Designing a minibinder for tetratricopeptide repeat protein 8-like

The target is tetratricopeptide repeat protein 8-like, from Bilateria: LHRILCKFSLCLLFFRRLLQMGVFNCQLYNNLGLCCVYAQQYDMTLSSFERALALVSSDEEQADIWYNLGHVAVGIGDLTLAYQCFKLALAFHNNHGEAYNNLAVLELRKGRIEQAKAFLQTAASLSPHMYEPHFNFATLSDKVGDLQSSYMAAQKSEDAFPEHVDTQQILKNLRQHFATL

The starting binder, which is our first reference: MFKRKPRTLEDLLARFGSSSDDDYDDLDDEEIEAVKKKAAEVRASGGSSSSAIGVLAYFLAIVYLRRQRRR

The two are predicted to dock like this:
């Protein structure tokens, strides 16, 4: 908490300097909104994202803002709102891999395996260097007993993030299992 | 740029536990198009009018009205 408040103060100083230099753009307010979320300053969070949405210059920027608003919704515990925000992000920019991954995680929480698989496959295709779709697909495949698919996805997760402890554990468990066959 | 980290199932479960909630209330095509139209209007105006609501406030009003109809 103390480190978060210190980082928030530095963030505000940088944003104030940029504003004094005449910098007004969507990304400035999008980043301010995220800093406010991290610092739990929700009054400033909503006004910052409202300002970002007013300054947006592309569908990609629009989608990034709605994606970030989805994370705000997760943080306050309103998962239905989060789902709606991630869907809006995709409505503005349908190549947003992070949004597909988060929709898949929300679907998995509800037990909707087939929809989650479809979202994870799309996320993995759009953002192959992001480990989370691969890791989530590996975890899901392991739970349903598809150990070959789990192993393949876990290898892709390791390629994207070699230091990820949970990916290493999945691979270790599967290698031990295959060795006993 | 700062972006929120994509979620894993373990992250979500650690924060909120197992869910028994009903299906997520997805936006329909008309609601999505209404938000996109509002966003286009705000973008065209430069985002400022003393009487106009912003895109986020407009979206939240839609969500609120949906929740009132469900009660």
């Amino acid at each position: 908490l103390h480190r978060i408040l210190c980082k928030f103060s530095l963030c505000l100083l940088f944003f104030r300097r940029l504003l004094q230099m005449g910098v007004f753009n969507c990304q400035l307010y999008n980043n301010l909104g995220l800093c406010c979320v991290y610092a739990q300053q929700y009054d400033m969070t909503l006004s910052s994202f409202e300002r970002a949405l007013a300054l947006v210059s592309s569908d990609e920027e629009q989608a990034d803002i709605w994606y970030n608003l989805g994370h705000v919704a997760v943080g306050i515990g309103d998962l239905t709102l989060a789902y709606q925000c991630f869907k809006l992000a995709l409505a503005f920019h349908n190549n947003h891999g992070e949004a597909y991954n988060n929709l898949a995680v929300l679907e998995l929480r509800k037990g909707r395996i087939e929809q989650a698989k479809a979202f994870l496959q799309t996320a993995a295709s759009l953002s192959p260097h992001m480990y989370e779709p691969h890791f989530n697909f590996a975890t899901l495949s392991d739970k349903v007993g598809d150990l070959q698919s789990s192993y393949m996805a876990a290898q892709k997760s390791e390629d994207a993030f070699p230091e990820h402890v949970d990916t290493q554990q999945i691979l270790k468990n599967l290698r031990q299992h295959f060795a006993t066959l | 740029m700062f972006k929120r980290k994509p979620r894993t199932l373990e992250d979500l479960l650690a924060r909120f536990g197992s869910s028994s909630d009903d299906d997520y209330d997805d936006l329909d095509d008309e609601e999505i198009e209404a938000v996109k139209k509002k966003a286009a209007e705000v973008r065209a105006s430069g985002g400022s009018s003393s009487s106009a609501i912003g895109v986020l406030a407009y979206f939240l009003a839609i969500v609120y009205l949906r929740r009132q109809r469900r009660r």

Every structure and binding outcome here is computed rather than measured.

Round 1 tries D26Q + R43M + G54L, which is predicted to score far below the reference. The variant has no reliable pose. In the reference, binder loop residue D26 forms a salt bridge with target K87, R43 in helix 2 hydrogen-bonds to the backbone of target S57, and G54 grazes target E50. The swaps remove two charges and add bulk at a glycine, and any of these could be responsible.

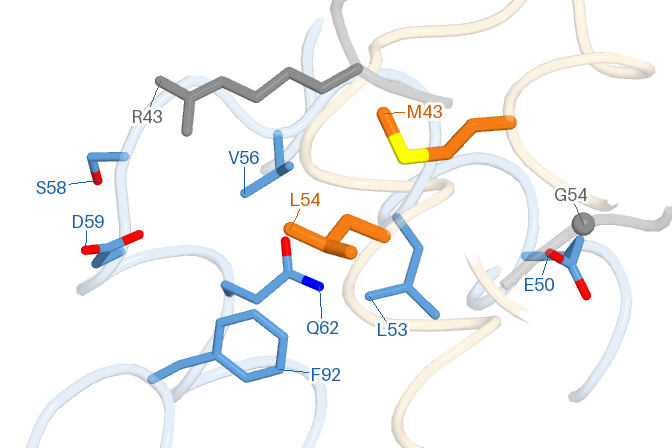
R43M and G54L overlaid on the reference pose near target E50, L53 and D59, with old side chains gray, new ones orange and target residues blue. Only one of the repeated predictions is pictured each time, with dashes for its possible hydrogen bonds; the text goes by what most predictions agree on, which may be fewer bonds.

Round 2 makes I32Y, and the binder is expected to bind much worse. Its I32, in helix 2, only brushes target L88 and A91, yet tyrosine there leaves no dependable pose. The ring may be too large, though such light contacts hardly explain the loss.

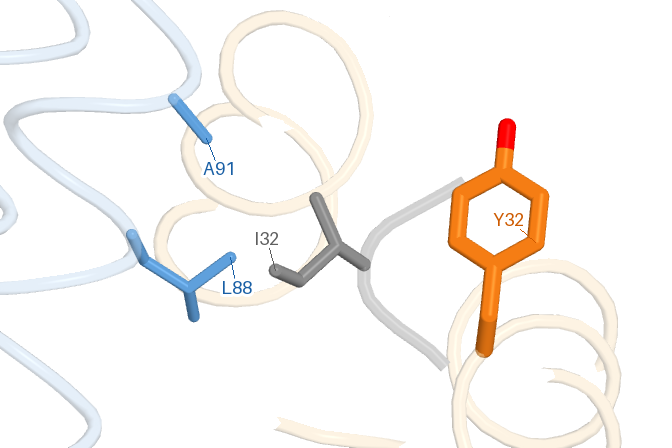
I32Y overlaid on the reference pose beside target L88 and A91.

In round 3's K5L + L56K variant, the predicted hold on the target is far weaker. The pose shifts. Binder loop position 5 trades a hydrogen bond to target Y131 for packing on Y67, H71, V74 and N102. In the binder's helix 3, L56 sat against target L46, W66 and L69, whereas lysine reaches only E50. A charge probably suits that hydrophobic patch poorly, but the two swaps cannot be separated.

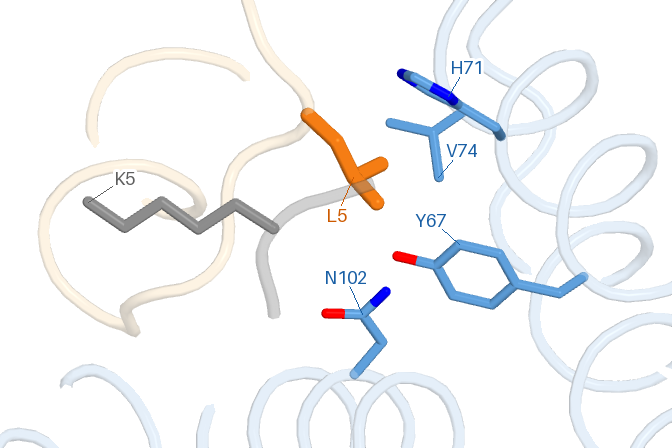
K5L near target Y67, H71, V74 and N102, with the old binder overlaid on the new pose.

Round 4 brings V63A, which modelling places far below the reference. The binder's V63, in helix 3, rests on target L81, and with alanine no convincing pose emerges. Only two methyl groups are gone, suggesting that this small hydrophobic contact matters.

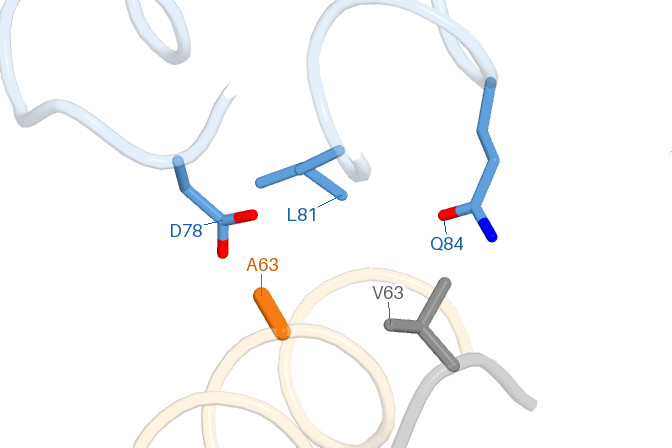
V63A overlaid on the reference pose near target D78, L81 and Q84.

With D25R + R43Y in round 5, predicted binding is much worse, and the binder finds no settled position. Its loop residue D25 had hydrogen-bonded to target Q84 through the backbone, and R43 had reached target S57. Reversing the loop's charge or losing the arginine could each be costly.

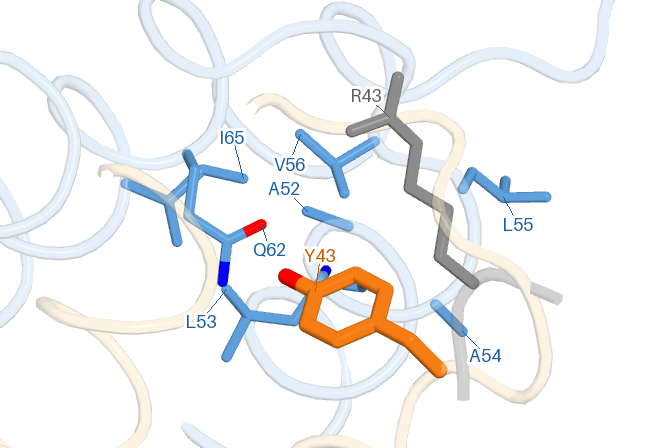
R43Y overlaid on the reference pose near target L53, A54 and V56.

Round 6's F2T + I32M + V42M variant has a far weaker computed grip and no trustworthy pose. Binder F2, near the N-terminus, had leaned on target L34 and C35, while V42 in helix 2 met target A54. With the lightly contacting I32 also changed, no single swap can take the blame.

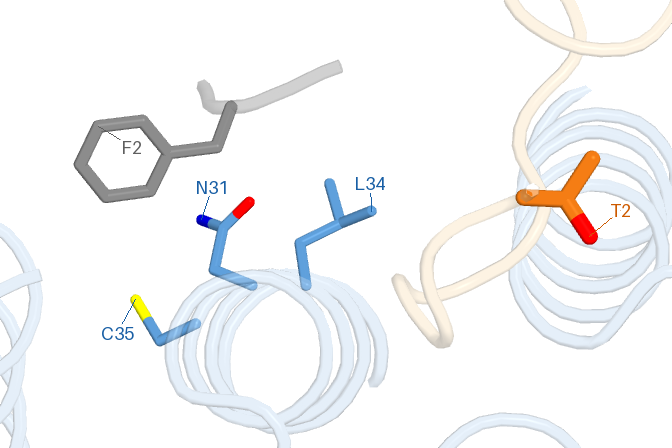
F2T overlaid on the reference pose beside target N31, L34 and C35.

Round 7 tests R66K, and the prediction puts it above the reference. Both arginine and lysine at this position in the binder's helix 3 just skim target Q84, and both are positive, so the contacts do not explain the gain. R66K is carried forward into the new reference.

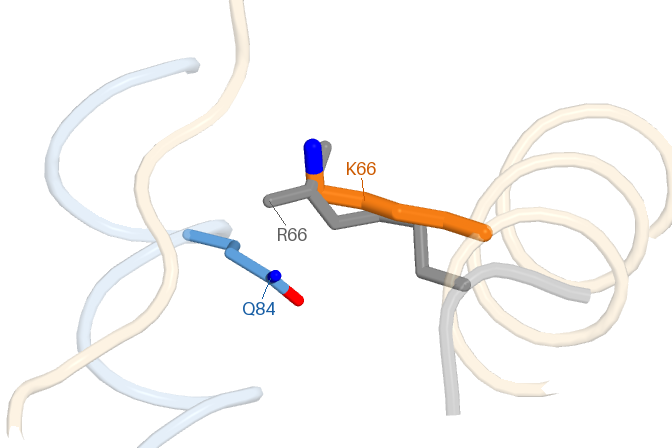
R66K beside target Q84.

If F2Y + F16A + L56R is made, as in round 8, the binder is predicted to bind far worse. No reliable pose remains. In the current reference, binder F2 touches target N31, and F16 in helix 1 lies on target V74. Losing the F16 ring and putting a charge against the target's L46, W66 and L69 are both plausible causes.

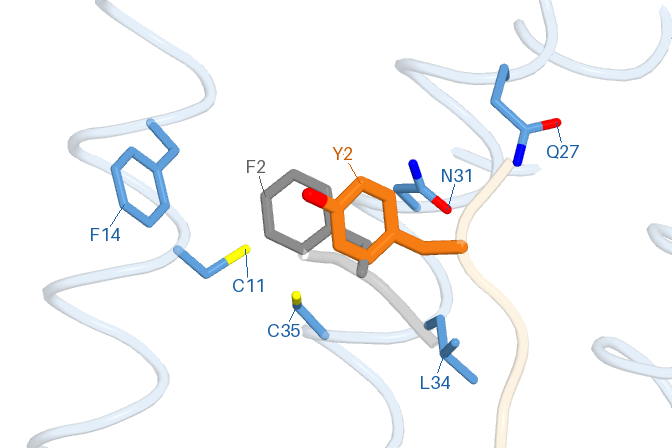
F2Y overlaid on the reference pose near target Q27, N31 and L34.

In round 9's F2W variant, the modelled hold is about unchanged. The binder's phenylalanine packed on target N31, while tryptophan finds no consistent partner. That side-chain contact therefore looks dispensable, and the reference stays.

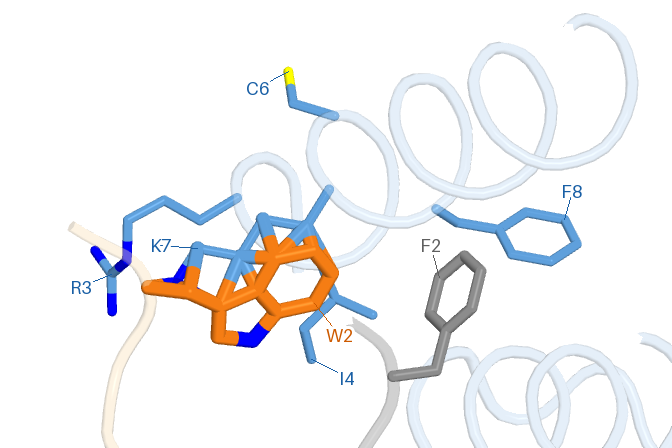
F2W with target R3, I4, C6, K7 and F8, the old binder overlaid on the new pose.

Round 10 pairs K3V + L9Y, computed to rank above the reference. Binder loop position 3 goes from grazing target L34 to packing on D64 and Y67. In helix 1, Y9 keeps leucine's contacts with target V105 and L108 and its backbone bond to N136, and adds R109, whose long side chain can lie along an aromatic ring. Binder M1, K5 and P6 also gain contacts, suggesting a better seated N-terminal stretch. Both swaps are kept and share the credit.

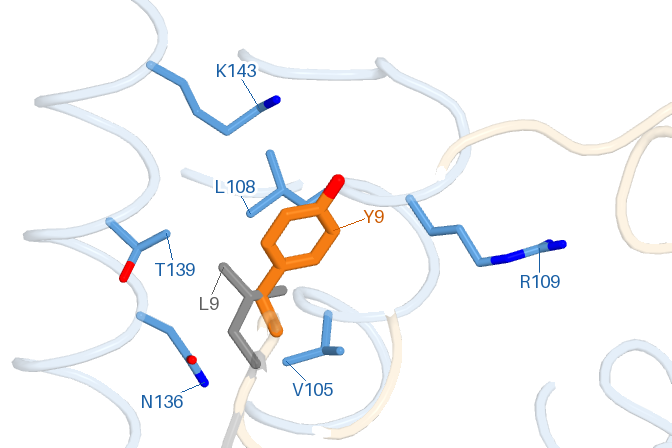
L9Y among target V105, L108, R109 and N136.

Round 11 introduces T8I + L56P, with much worse binding expected. The variant cannot be placed with confidence. Binder loop residue T8 had packed on target F135, and L56 had both filled its hydrophobic patch and hydrogen-bonded through its backbone to target E50. Proline has no backbone NH to donate and can distort a helix, making it the likelier culprit, though it is not tested alone.

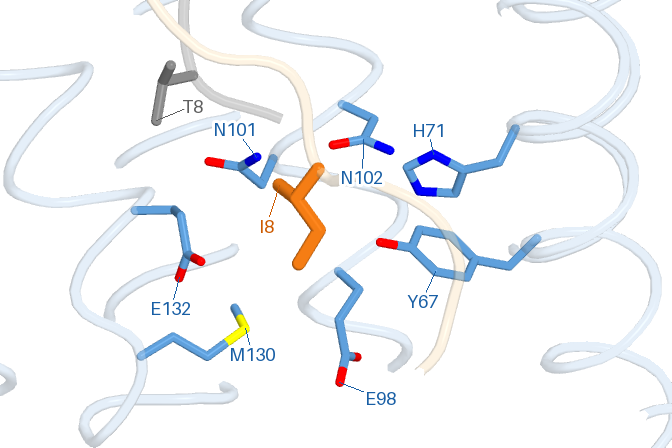
T8I overlaid on the reference pose near target N101, M130 and E132.

In round 12's F16S + S20Y + F59W variant, the predicted grip is weaker. Binder F16 had covered target V74, G77 and L79 and made a backbone bond to R109, but serine holds no lasting contact. In the following loop, Y20 gains packing on target L79, T80 and K110, and in helix 3, W59 keeps phenylalanine's partners, target W66, L81, C85 and L88. The lost F16 ring may outweigh the new packing.

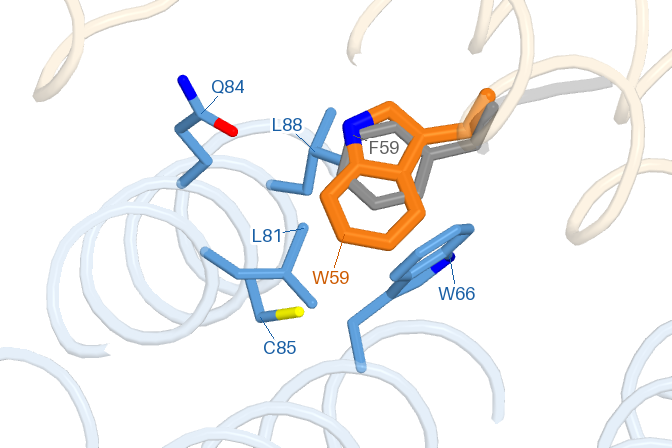
F59W against target W66, L81, C85 and L88.

Round 13 combines I32L + L56M, which lands far below the reference in the predictions. Binder L32 now packs on target L88, and M56 still meets target L46, W66 and L69, although its backbone bond to E50 is gone. Binder K5 loses its backbone bond to target Y67 and D26 its packing on K87, while other contacts appear. These changes do not readily explain so large a drop, and either position may need a particular shape.

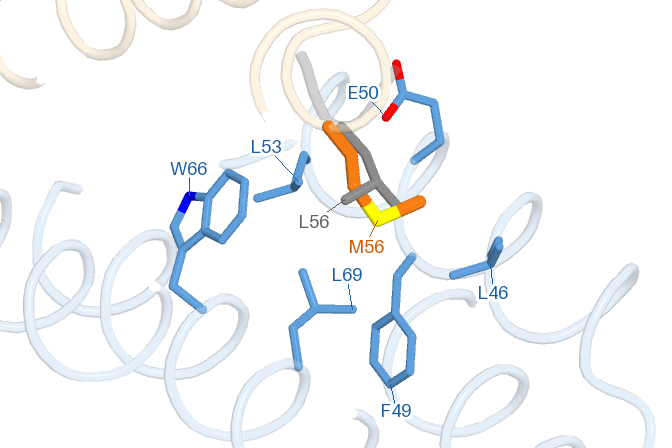
L56M among target L46, E50, W66 and L69.

With V55L in round 14, the binder is expected to bind about equally well. At this spot in its helix 3, either residue packs on target L53 and W66 and makes a backbone bond to E50. There seems to be room for an extra carbon but no reward, even with a new salt bridge from binder D22 to target R109. V55 stays.

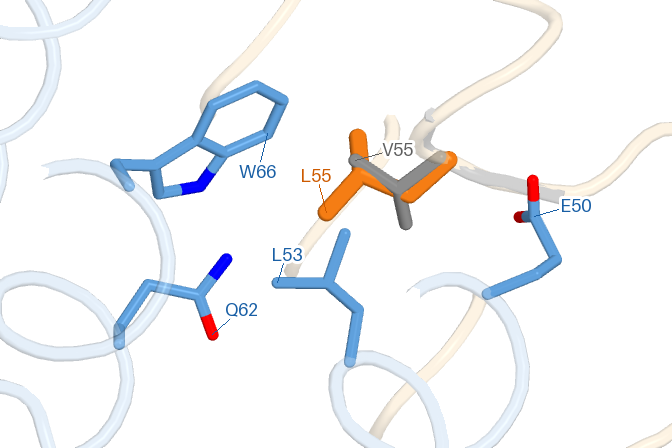
V55L beside target E50, L53 and W66.

Round 15's Y9T + L27K variant is modelled to hold on far more weakly, with no credible pose. Threonine is probably too short to span target V105, L108 and R109 as binder Y9 did. The other swap puts a charge where loop residue L27 packed on target Q84, so both are suspects.

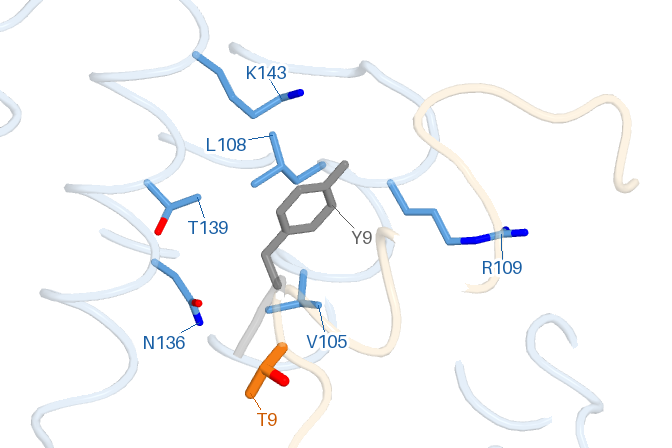
Y9T overlaid on the reference pose near target V105, L108 and R109.

Round 16 tries A57H, predicted to score roughly level with the reference. Histidine in the binder's helix 3 keeps the backbone bond to target E50 and adds a side-chain hydrogen bond to it. That bond may merely replace one with water, and the swap is not kept.

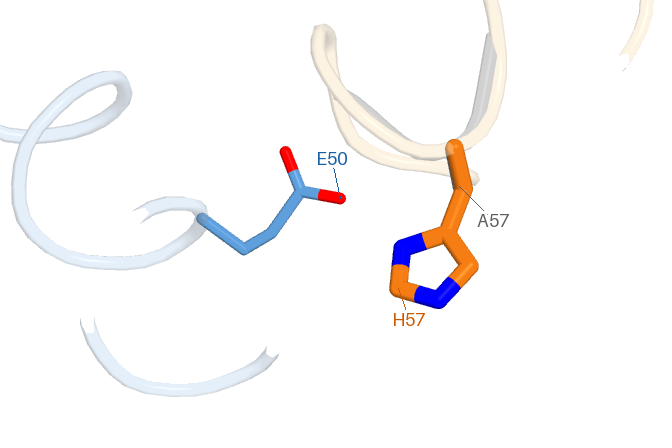
A57H beside target E50.

If V3K + R4K + R7Y is made, as in round 17, predicted binding is better. All three sit in the binder's N-terminal loop. The restored K3 retains valine's packing on target D64 and Y67 and adds salt bridges to D64 and E98, while K4 repeats arginine's contacts. Y7 keeps its packing on target H71, V74 and N102 and its backbone bonds, adding a hydrogen bond to H71 and packing on V105. Binder K5 gives up backbone bonds to target Y67 and H71 but engages Y131 and E132. Better charge pairing and the new ring may both help, and all three swaps are kept.

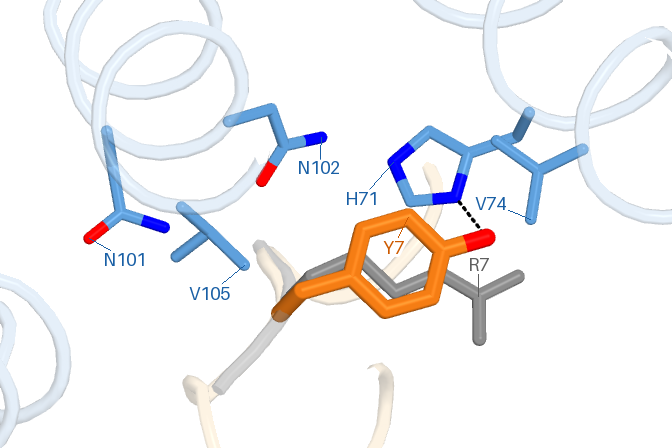
R7Y among target H71, V74, N101, N102 and V105.

This is the best design overall, differing from the start by R4K + R7Y + L9Y + R66K. It is predicted to bind far better than the starting binder, with a confidently modelled interface: MFKKKPYTYEDLLARFGSSSDDDYDDLDDEEIEAVKKKAAEVRASGGSSSSAIGVLAYFLAIVYLKRQRRR

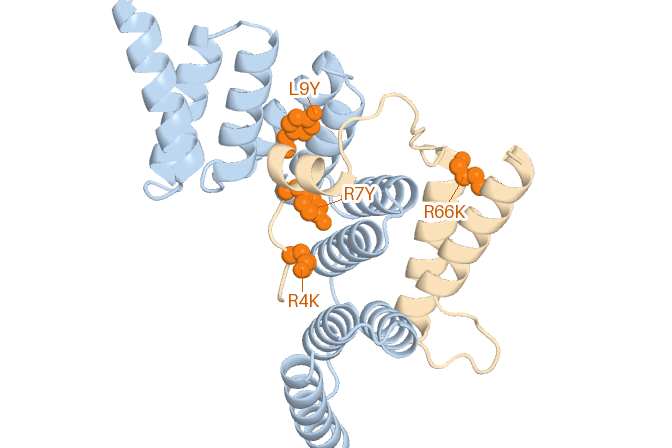
The whole final complex, with the target pale blue, the binder pale orange and side chains that differ from the start as orange spheres.

The predictions favor an extended N-terminal stretch whose backbone bonds to target Y67, N68, N101, N102 and N136, with lysines at binder positions 3 and 5 facing the acidic D64, E98 and E132. They favor aromatic rings at binder positions 7, 9 and 16, lying along target H71, V74, L79, V105, L108 and R109, although the evidence comes from combined swaps.

In the binder's helix 3, they favor hydrophobic side chains: L56 against target L46, W66 and L69, F59 against W66, L81, C85 and L88, and V63 against L81. The backbone of binder residues 55 to 57 bonds to target E50. The best design also has lysine at 66 and pairs its D26, R43 and R67 with target K87, D59 and D78, respectively.

Binder positions 2, 55 and 57 each tolerate a larger residue without predicted benefit. The clearest things to avoid are alanine at 63 and tyrosine at 32. Every variant that replaces L56, I32 or R43, or shrinks position 9 or 16, is also predicted to bind worse, though usually alongside other swaps.